The starting design is a 92-residue, five-helix minibinder against large ribosomal subunit protein uL22 from Mycoplasmoides gallisepticum. All structures and outcomes here are computed, and none has been tested by experiment.

Target sequence: MIAIARQNRVRISPQKARLVCQLIKNKSVIEAQNILVNTDKKGARIILKLLNSVIANATNNHAMLAEKLYVYEVVANQGPTLKRNLPRAKGSADMIRKRSTNFVIKLSDDKNERKHEVEAIKTRLKKRVLGQNKRKQSVSGEKK

Starting design: PTLMDMLQEVLENPDATFGDIVKLLKEYLEKVKENPELIEDFMEVVEIMDPEAGEFLYYYVYYYGGYEDLEDVYNLMENIVDRFEDLDEALQ

Structure prediction before any mutation:
Amino acid sequence: MIAIARQNRVRISPQKARLVCQLIKNKSVIEAQNILVNTDKKGARIILKLLNSVIANATNNHAMLAEKLYVYEVVANQGPTLKRNLPRAKGSADMIRKRSTNFVIKLSDDKNERKHEVEAIKTRLKKRVLGQNKRKQSVSGEKK
Amino acid sequence: PTLMDMLQEVLENPDATFGDIVKLLKEYLEKVKENPELIEDFMEVVEIMDPEAGEFLYYYVYYYGGYEDLEDVYNLMENIVDRFEDLDEALQ
């Protein structure tokens, strides 16, 4: 089962938000909470609030066990960019862009999704590693 | 040898497990900490394993001035490898 929470139009750049997302992906919800509490970044506080909300929804509304929950997916997508003109100046240099982020967190208690991810990773590695070796051998034969 | 070369040796064994791959990444990461020029080899493999993580790691290194904040780069790389280790352990 999957529990989902979203928060749109958060005033943080998507690039800064993605750092925090990368820290908690695939972690248990307990470990993710610990990571977010100890991360001194604005995005961490925002994502922690959202994580706590989706945990409560999963446990209270879907009878999921918190001890089985892990962060299945966490993404920070680009939200709307607000453009502001400065009243005292003219031209494009006077425009201020306020970037925003749309967060999505998905929690799962199903290990089968992790198994499929592992097999996909192994397949990608075998394809790229063996293919790259063939290319590398050809290039090596051509020059020093 | 490069990380890709070392992976080839592991992957040529049909019985190689995901845990063998994770162990290799952990060992190689220690080499990267001693020789930062190896960061690109590490990023290439991460991009293959998890394209989203690899894209972010590339951005973090080149746009966050990774040459100025190597400890943060190493901590991120460790977190990514720990994530693969957690994924392997979840299947046991």

The binder's M4, L7, L11, F18, I21, I48, M49, L87 and L91 line a long target helix, around V118, I121, L125 and V129. On another face, binder F56, Y59 and Y60 meet the target's Q15 to Q22 stretch, while binder D50 and E52 form salt bridges with target K25.

Every substitution is in the binder. Each mutant is built on and compared with the reference, the best design so far, and is carried forward only where stated.

## D5E and Y59H

Assume D5E and Y59H are introduced: is binding predicted to drop? No, it is predicted to stay about level. Neither acid at position 5, in helix 1, holds a steady target contact. Histidine at 59, in helix 4, gives up tyrosine's contact with target Q15, which appears dispensable.

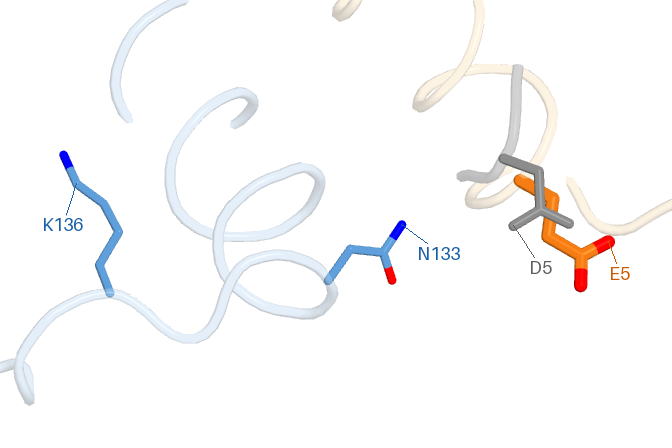
D5E near target N133 and K136, with the old side chain gray, the new one orange and target residues blue. Here and below, any dashes link polar atoms that lie close in one sampled model; the text follows the consensus of the predictions, so the two can differ.

## Y60F

What happens to predicted binding with Y60F? It stays about the same. Tyrosine in helix 4 rests against target L19, whereas phenylalanine, lacking the hydroxyl, finds no lasting partner. That contact seems to contribute little.

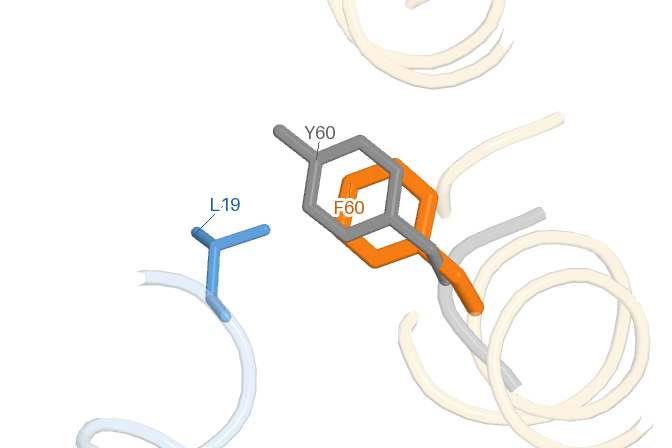
Y60F with target L19.

## Y60R

Should we expect Y60R to leave binding intact, or change it? It changes the prediction greatly for the better, and this mutant becomes the reference. The pose shifts, and arginine, a long hydrogen-bond donor, reaches the backbone of target Q78 in place of tyrosine's contact with L19.

Binder D72 also engages target Q78, and binder E52 trades target K25 for R6. Binder D50 loses its salt bridge, and F56 leaves target R18. The gain probably reflects this whole rearrangement.

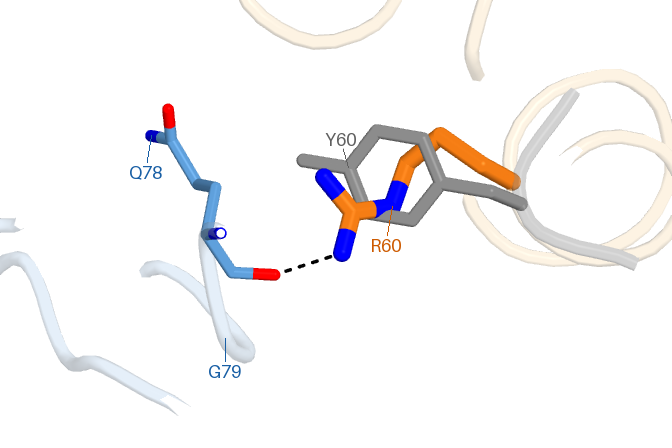
Y60R with target Q78 and G79, the old binder laid onto the new pose.

## I48A

Does I48A compromise binding? Yes, severely in the prediction, which no longer places the binder with confidence. Isoleucine in helix 3 nestles against target R124, L125 and R128, and its backbone hydrogen-bonds to R124. Alanine has the same backbone, so the missing hydrophobic bulk is the likely cause.

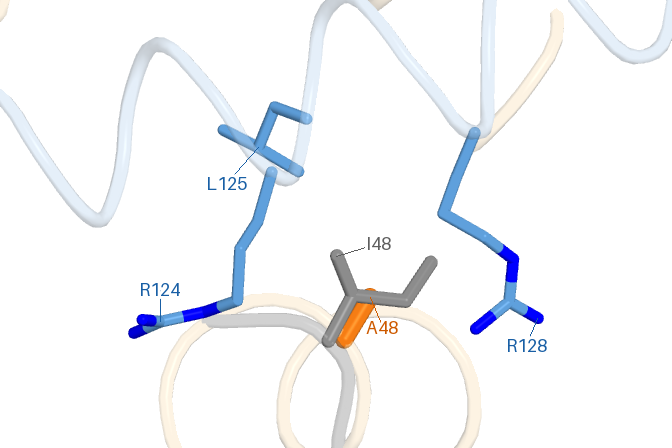
I48A with target R124, L125 and R128, the mutant laid onto the earlier pose.

## E12L

Is E12L neutral for binding? No, it is predicted to be strongly detrimental. Glutamate and leucine at this helix 1 position both merely graze target L130. A distant hydrogen bond from binder N79 to target N77 disappears, but the contacts do not explain so large a loss.

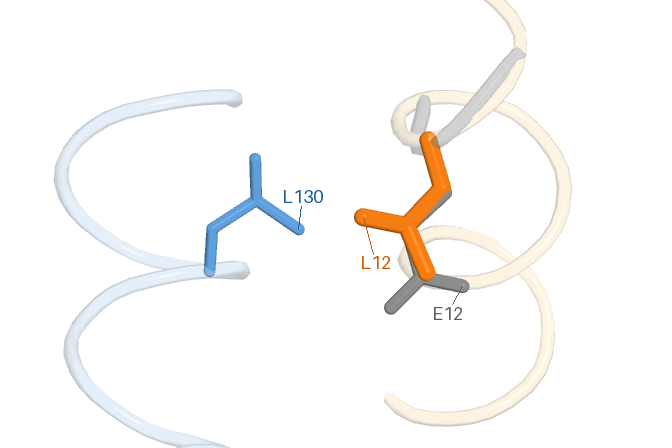
E12L with target L130, the old binder laid onto the new pose.

## E12Q and R60F

With E12Q and R60F, is binding predicted to drop? Yes, sharply. Glutamine at 12 still only brushes target L130. Phenylalanine at 60 cannot make arginine's hydrogen bond to target Q78, and the pose slips back toward the original, with binder F56 against target R18 and L19. R60F alone would recreate the earlier Y60F mutant, so it could account for the loss, though E12Q may contribute.

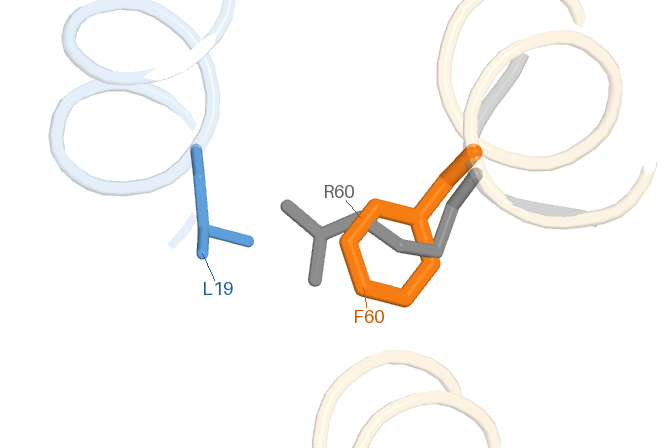
R60F with target L19, the old binder laid onto the new pose.

## F56E and R60F

What happens to predicted binding with F56E and R60F? It rises greatly, and this mutant becomes the reference. In helix 4, F56 has no steady partner in the shifted pose, whereas glutamate hydrogen-bonds to target N77. Phenylalanine at 60 replaces arginine's hydrogen bond by lying along target Q78, G79 and P80, where glycine and proline suit a flat ring. Binder D69 gains a salt bridge to target K83, D72 moves its hydrogen bond to target T81, and binder N75 bonds to target Q78.

This mutant differs from the Y60F mutant only by F56E. Glutamate therefore seems to favor the pose in which the ring becomes useful.

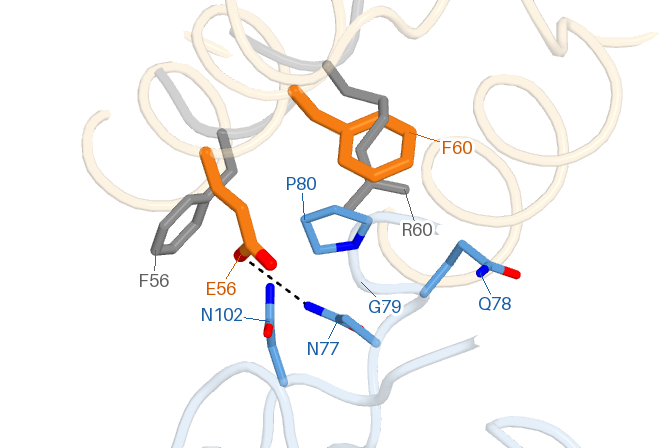
R60F and F56E with target N77, Q78, G79, P80 and N102.

## F60I and N79E

Should we expect F60I with N79E to leave binding intact? No, the prediction is much worse. Glutamate at 79, in helix 5, keeps asparagine's contacts with target N77 and the Q78 backbone. Isoleucine at 60 only skims target Q78 and loses G79 and P80. The missing ring is a plausible cause, but the added charge is not tested separately.

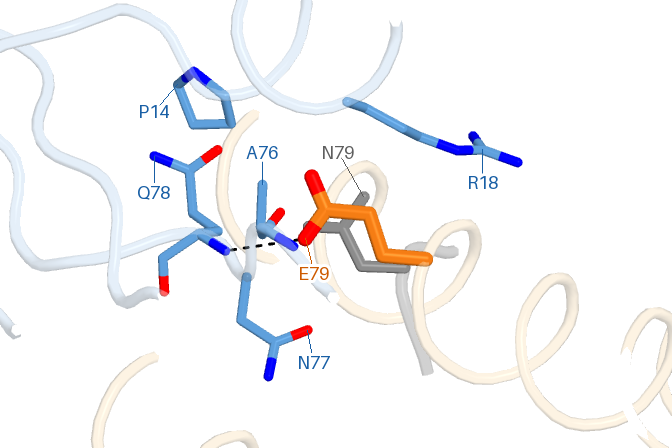
N79E with target P14, R18, A76, N77 and Q78.

## L76M

Does L76M compromise binding? Yes, predicted binding weakens. Leucine in helix 5 sits against target N77, while the longer, more flexible methionine moves to Q78. Despite new contacts elsewhere, binder N75 loses its hydrogen bond to Q78 and F60 leaves target P80, suggesting that methionine crowds this patch.

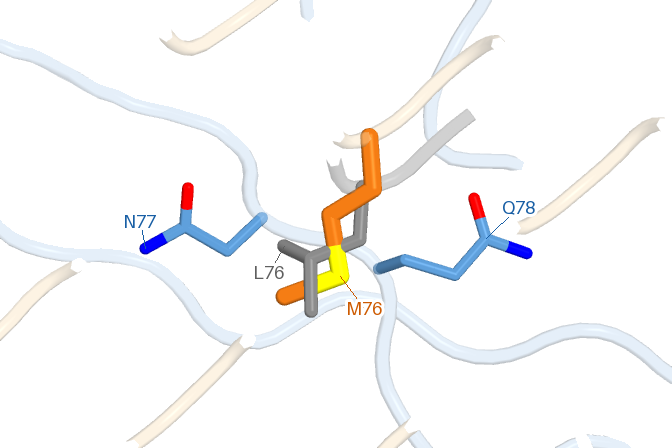
L76M with target N77 and Q78.

## Y64D and D82G

Are Y64D and D82G neutral together? No, they are predicted to be detrimental. Aspartate at 64, in helix 4, still touches target P80 but offers no ring to cover it. Glycine at 82 removes a salt bridge to target R18 and may loosen helix 5. Either could be responsible.

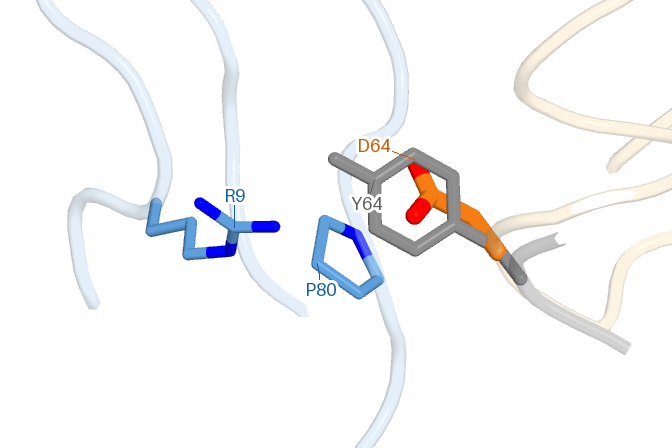
Y64D with target R9 and P80.

## L91E

Assume L91E is introduced: is binding predicted to drop? Yes, it is. Leucine at the end of helix 5 lies against target R114, K115 and V118. Glutamate keeps only V118 and brings its charge near target E119, so lost packing and repulsion probably both count.

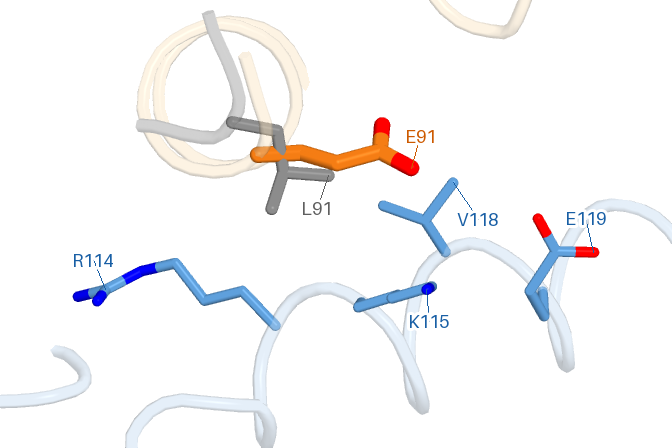
L91E with target R114, K115, V118 and E119.

## Q8R and V45R

What happens to predicted binding with Q8R and V45R? It falls steeply. Arginine at 8, in helix 1, retains target V129 but loses glutamine's hydrogen bond to N133. Arginine at 45, in helix 3, loses valine's faint contact with target L125. Both add positive charge near a helix rich in lysine and arginine, which may explain the loss, though neither is tested alone.

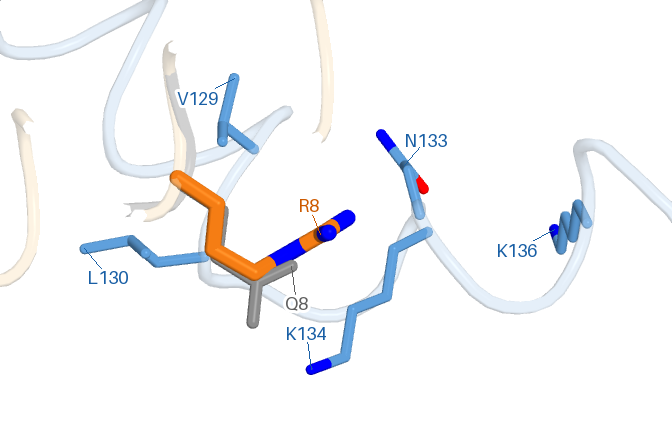
Q8R with target V129, L130, N133, K134 and K136.

## T17S and D72S

Should we expect T17S with D72S to change binding? Yes, for the worse in the prediction. Loop position 17 has no steady target contact with either residue. Aspartate at 72, in helix 5, hydrogen-bonds to target T81 and forms a salt bridge with R99. Neutral serine exchanges both for a hydrogen bond to target Q78, making it the likelier cause.

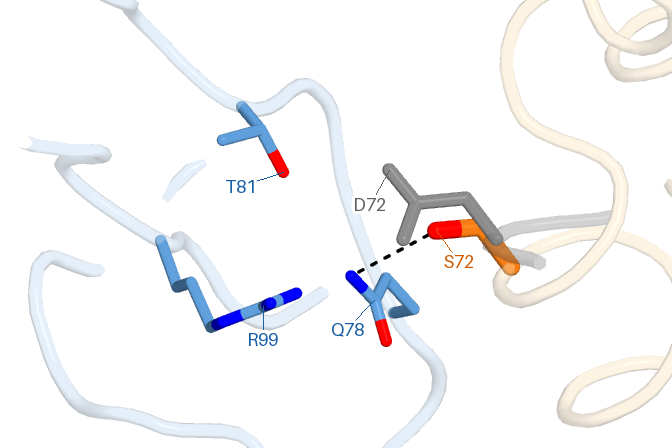
D72S with target Q78, T81 and R99.

## Q8E

Does Q8E compromise binding? No, predicted binding is essentially intact. Glutamate stays against target V129 but loses the hydrogen bond to N133. That bond appears optional, or the nearby positive charge compensates, so its loss alone is unlikely to explain the Q8R and V45R result.

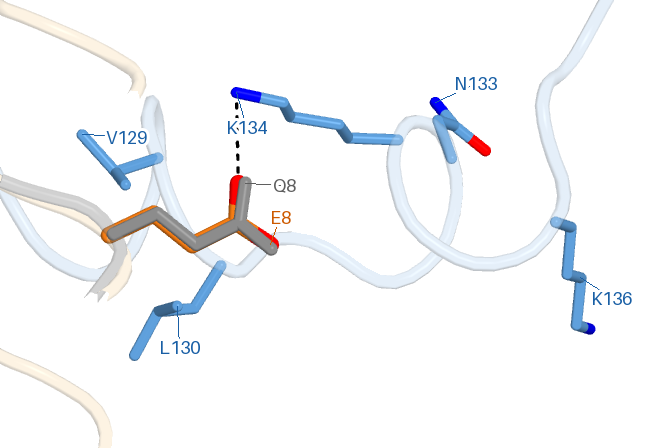
Q8E with target V129, L130, N133, K134 and K136.

## D72T

Is D72T neutral for binding? No, it is predicted to be very detrimental. Like serine, threonine bonds to target Q78 and gives up T81 and R99, and the bridge from binder D69 to target K83 also goes. This single substitution suggests that a hydroxyl cannot stand in for the carboxylate.

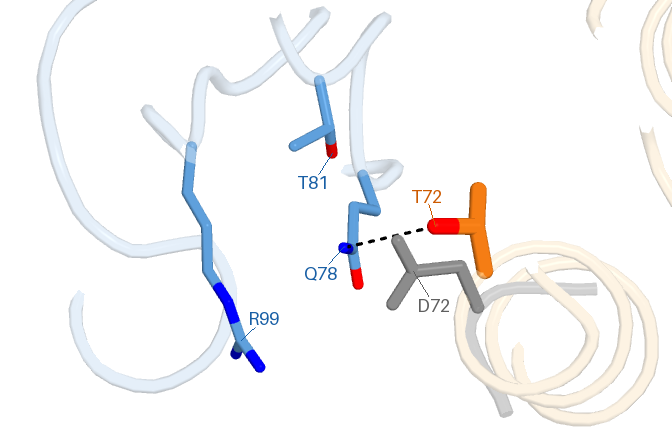
D72T with target Q78, T81 and R99.

## R83Y

With R83Y, is binding predicted to drop? Yes, by a wide margin. Arginine in helix 5 lies against target E73 and V75 and forms salt bridges with E73 and E117. Tyrosine offers only a hydrogen bond to target Y72, and the pose shifts, drawing binder F60 off target G79 and P80. The acidic pair appears to need a positive partner.

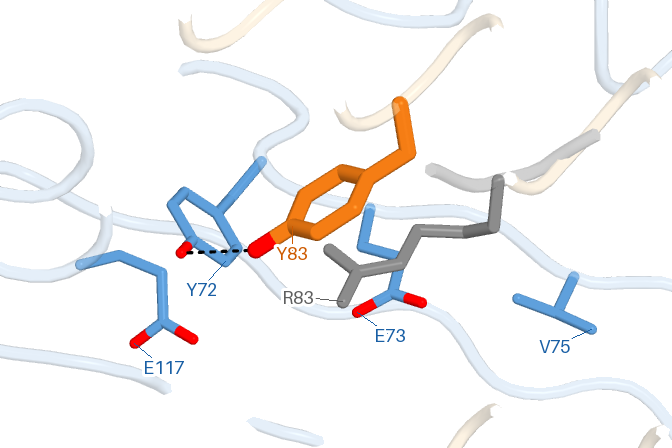
R83Y with target Y72, E73, V75 and E117.

## R83F

What happens to predicted binding with R83F? It decreases greatly. Phenylalanine settles against target Y72 and E73 but cannot replace arginine's salt bridges. Both aromatic residues fare poorly, pointing to the lost charge as the common cause.

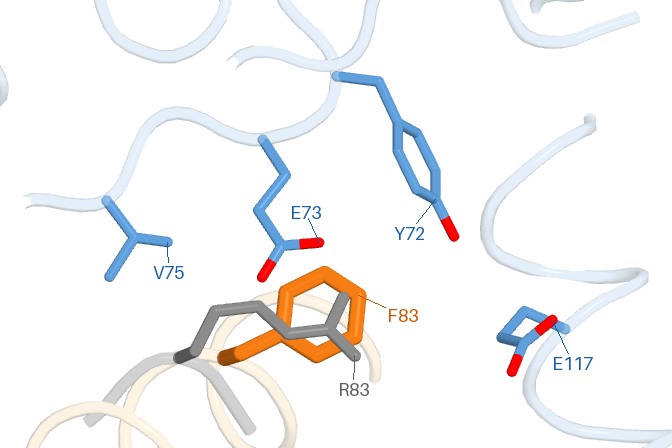
R83F with target Y72, E73, V75 and E117.

## D50N and D72E

Should we expect D50N with D72E to leave binding intact? No, the prediction worsens markedly. Asparagine at loop position 50 removes a like charge near target E117, which would ordinarily help. Glutamate at 72 keeps the salt bridge to target R99 but loses Q78 and T81, while binder F60 leaves target G79 and P80. Aspartate's shorter reach may matter along with its charge, although D50N could share the blame.

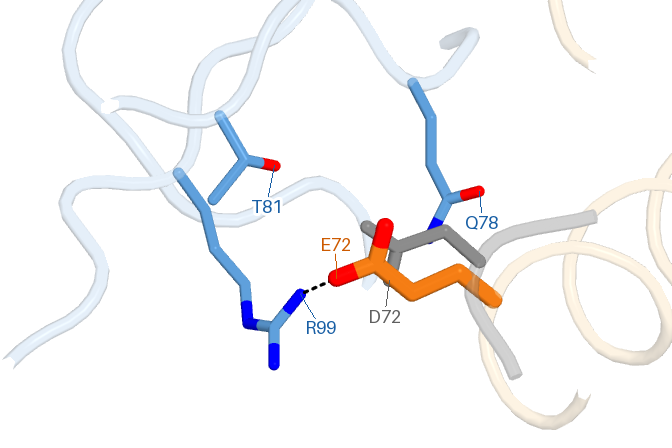
D72E with target Q78, T81 and R99.

## L87F

Is L87F neutral for binding? No, it is predicted to be highly detrimental. Phenylalanine in helix 5 keeps leucine's contacts with target R114, E117 and V118 and adds Y72. Farther away, however, binder L11 loses target V129 and Q8 loses its hydrogen bond to target N133. The larger ring may lever the binder out of alignment with the long helix.

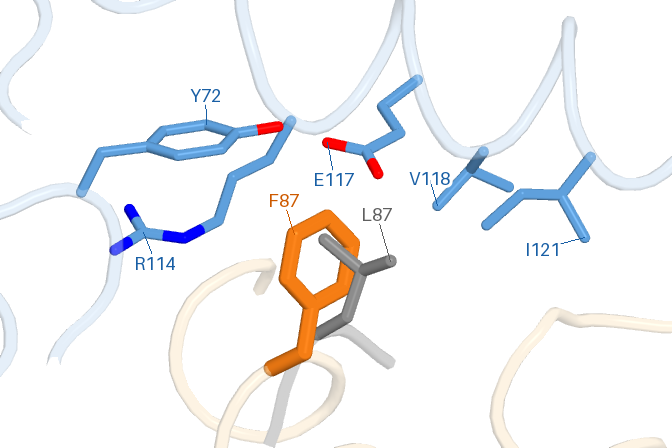
L87F with target Y72, R114, E117, V118 and I121.

## The resulting design

The best design carries F56E and Y60F relative to the start, with position 60 passing through arginine on the way. Its predicted binding is far better than the start's, and its modelled interface is confident.

Final design: PTLMDMLQEVLENPDATFGDIVKLLKEYLEKVKENPELIEDFMEVVEIMDPEAGEELYYFVYYYGGYEDLEDVYNLMENIVDRFEDLDEALQ

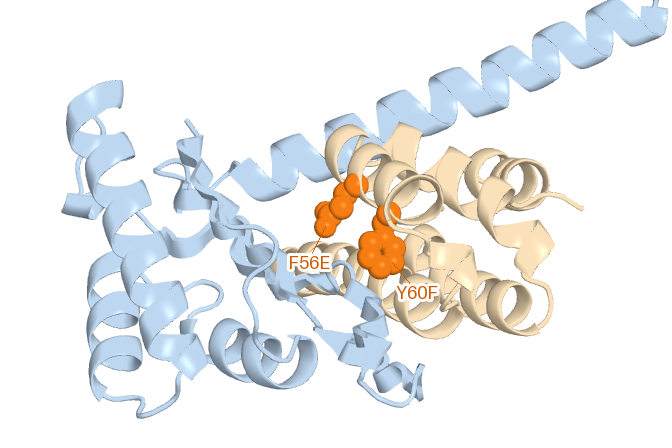
The whole final complex, with the target pale blue, the binder pale orange and the side chains that differ from the start as orange spheres.

## What this target wants

The predictions favor a fitted hydrophobic surface along the target helix from R114 to V129. Binder I48, L87 and L91 each suit a branched aliphatic side chain, with L11, F18 and M49 contributing contacts that remain untested.

Along target N77 to T81, they favor glutamate at binder position 56 together with phenylalanine at 60, leucine at 76 and aspartate at 72, which also reaches target R99. Binder position 83 does best with arginine, facing target E73 and E117. Keeping binder Y64 and D82 looks prudent, although they are changed only together.

The predictions disfavor shrinking binder position 48, enlarging 87, placing an acid at 91, or removing the charges at 72 and 83. They also disfavor leucine at 12, for unclear reasons, and arginines together at 8 and 45. Throughout, a new contact appears worthwhile only if the binder can still hold both the long helix and the N77 to T81 stretch of the target.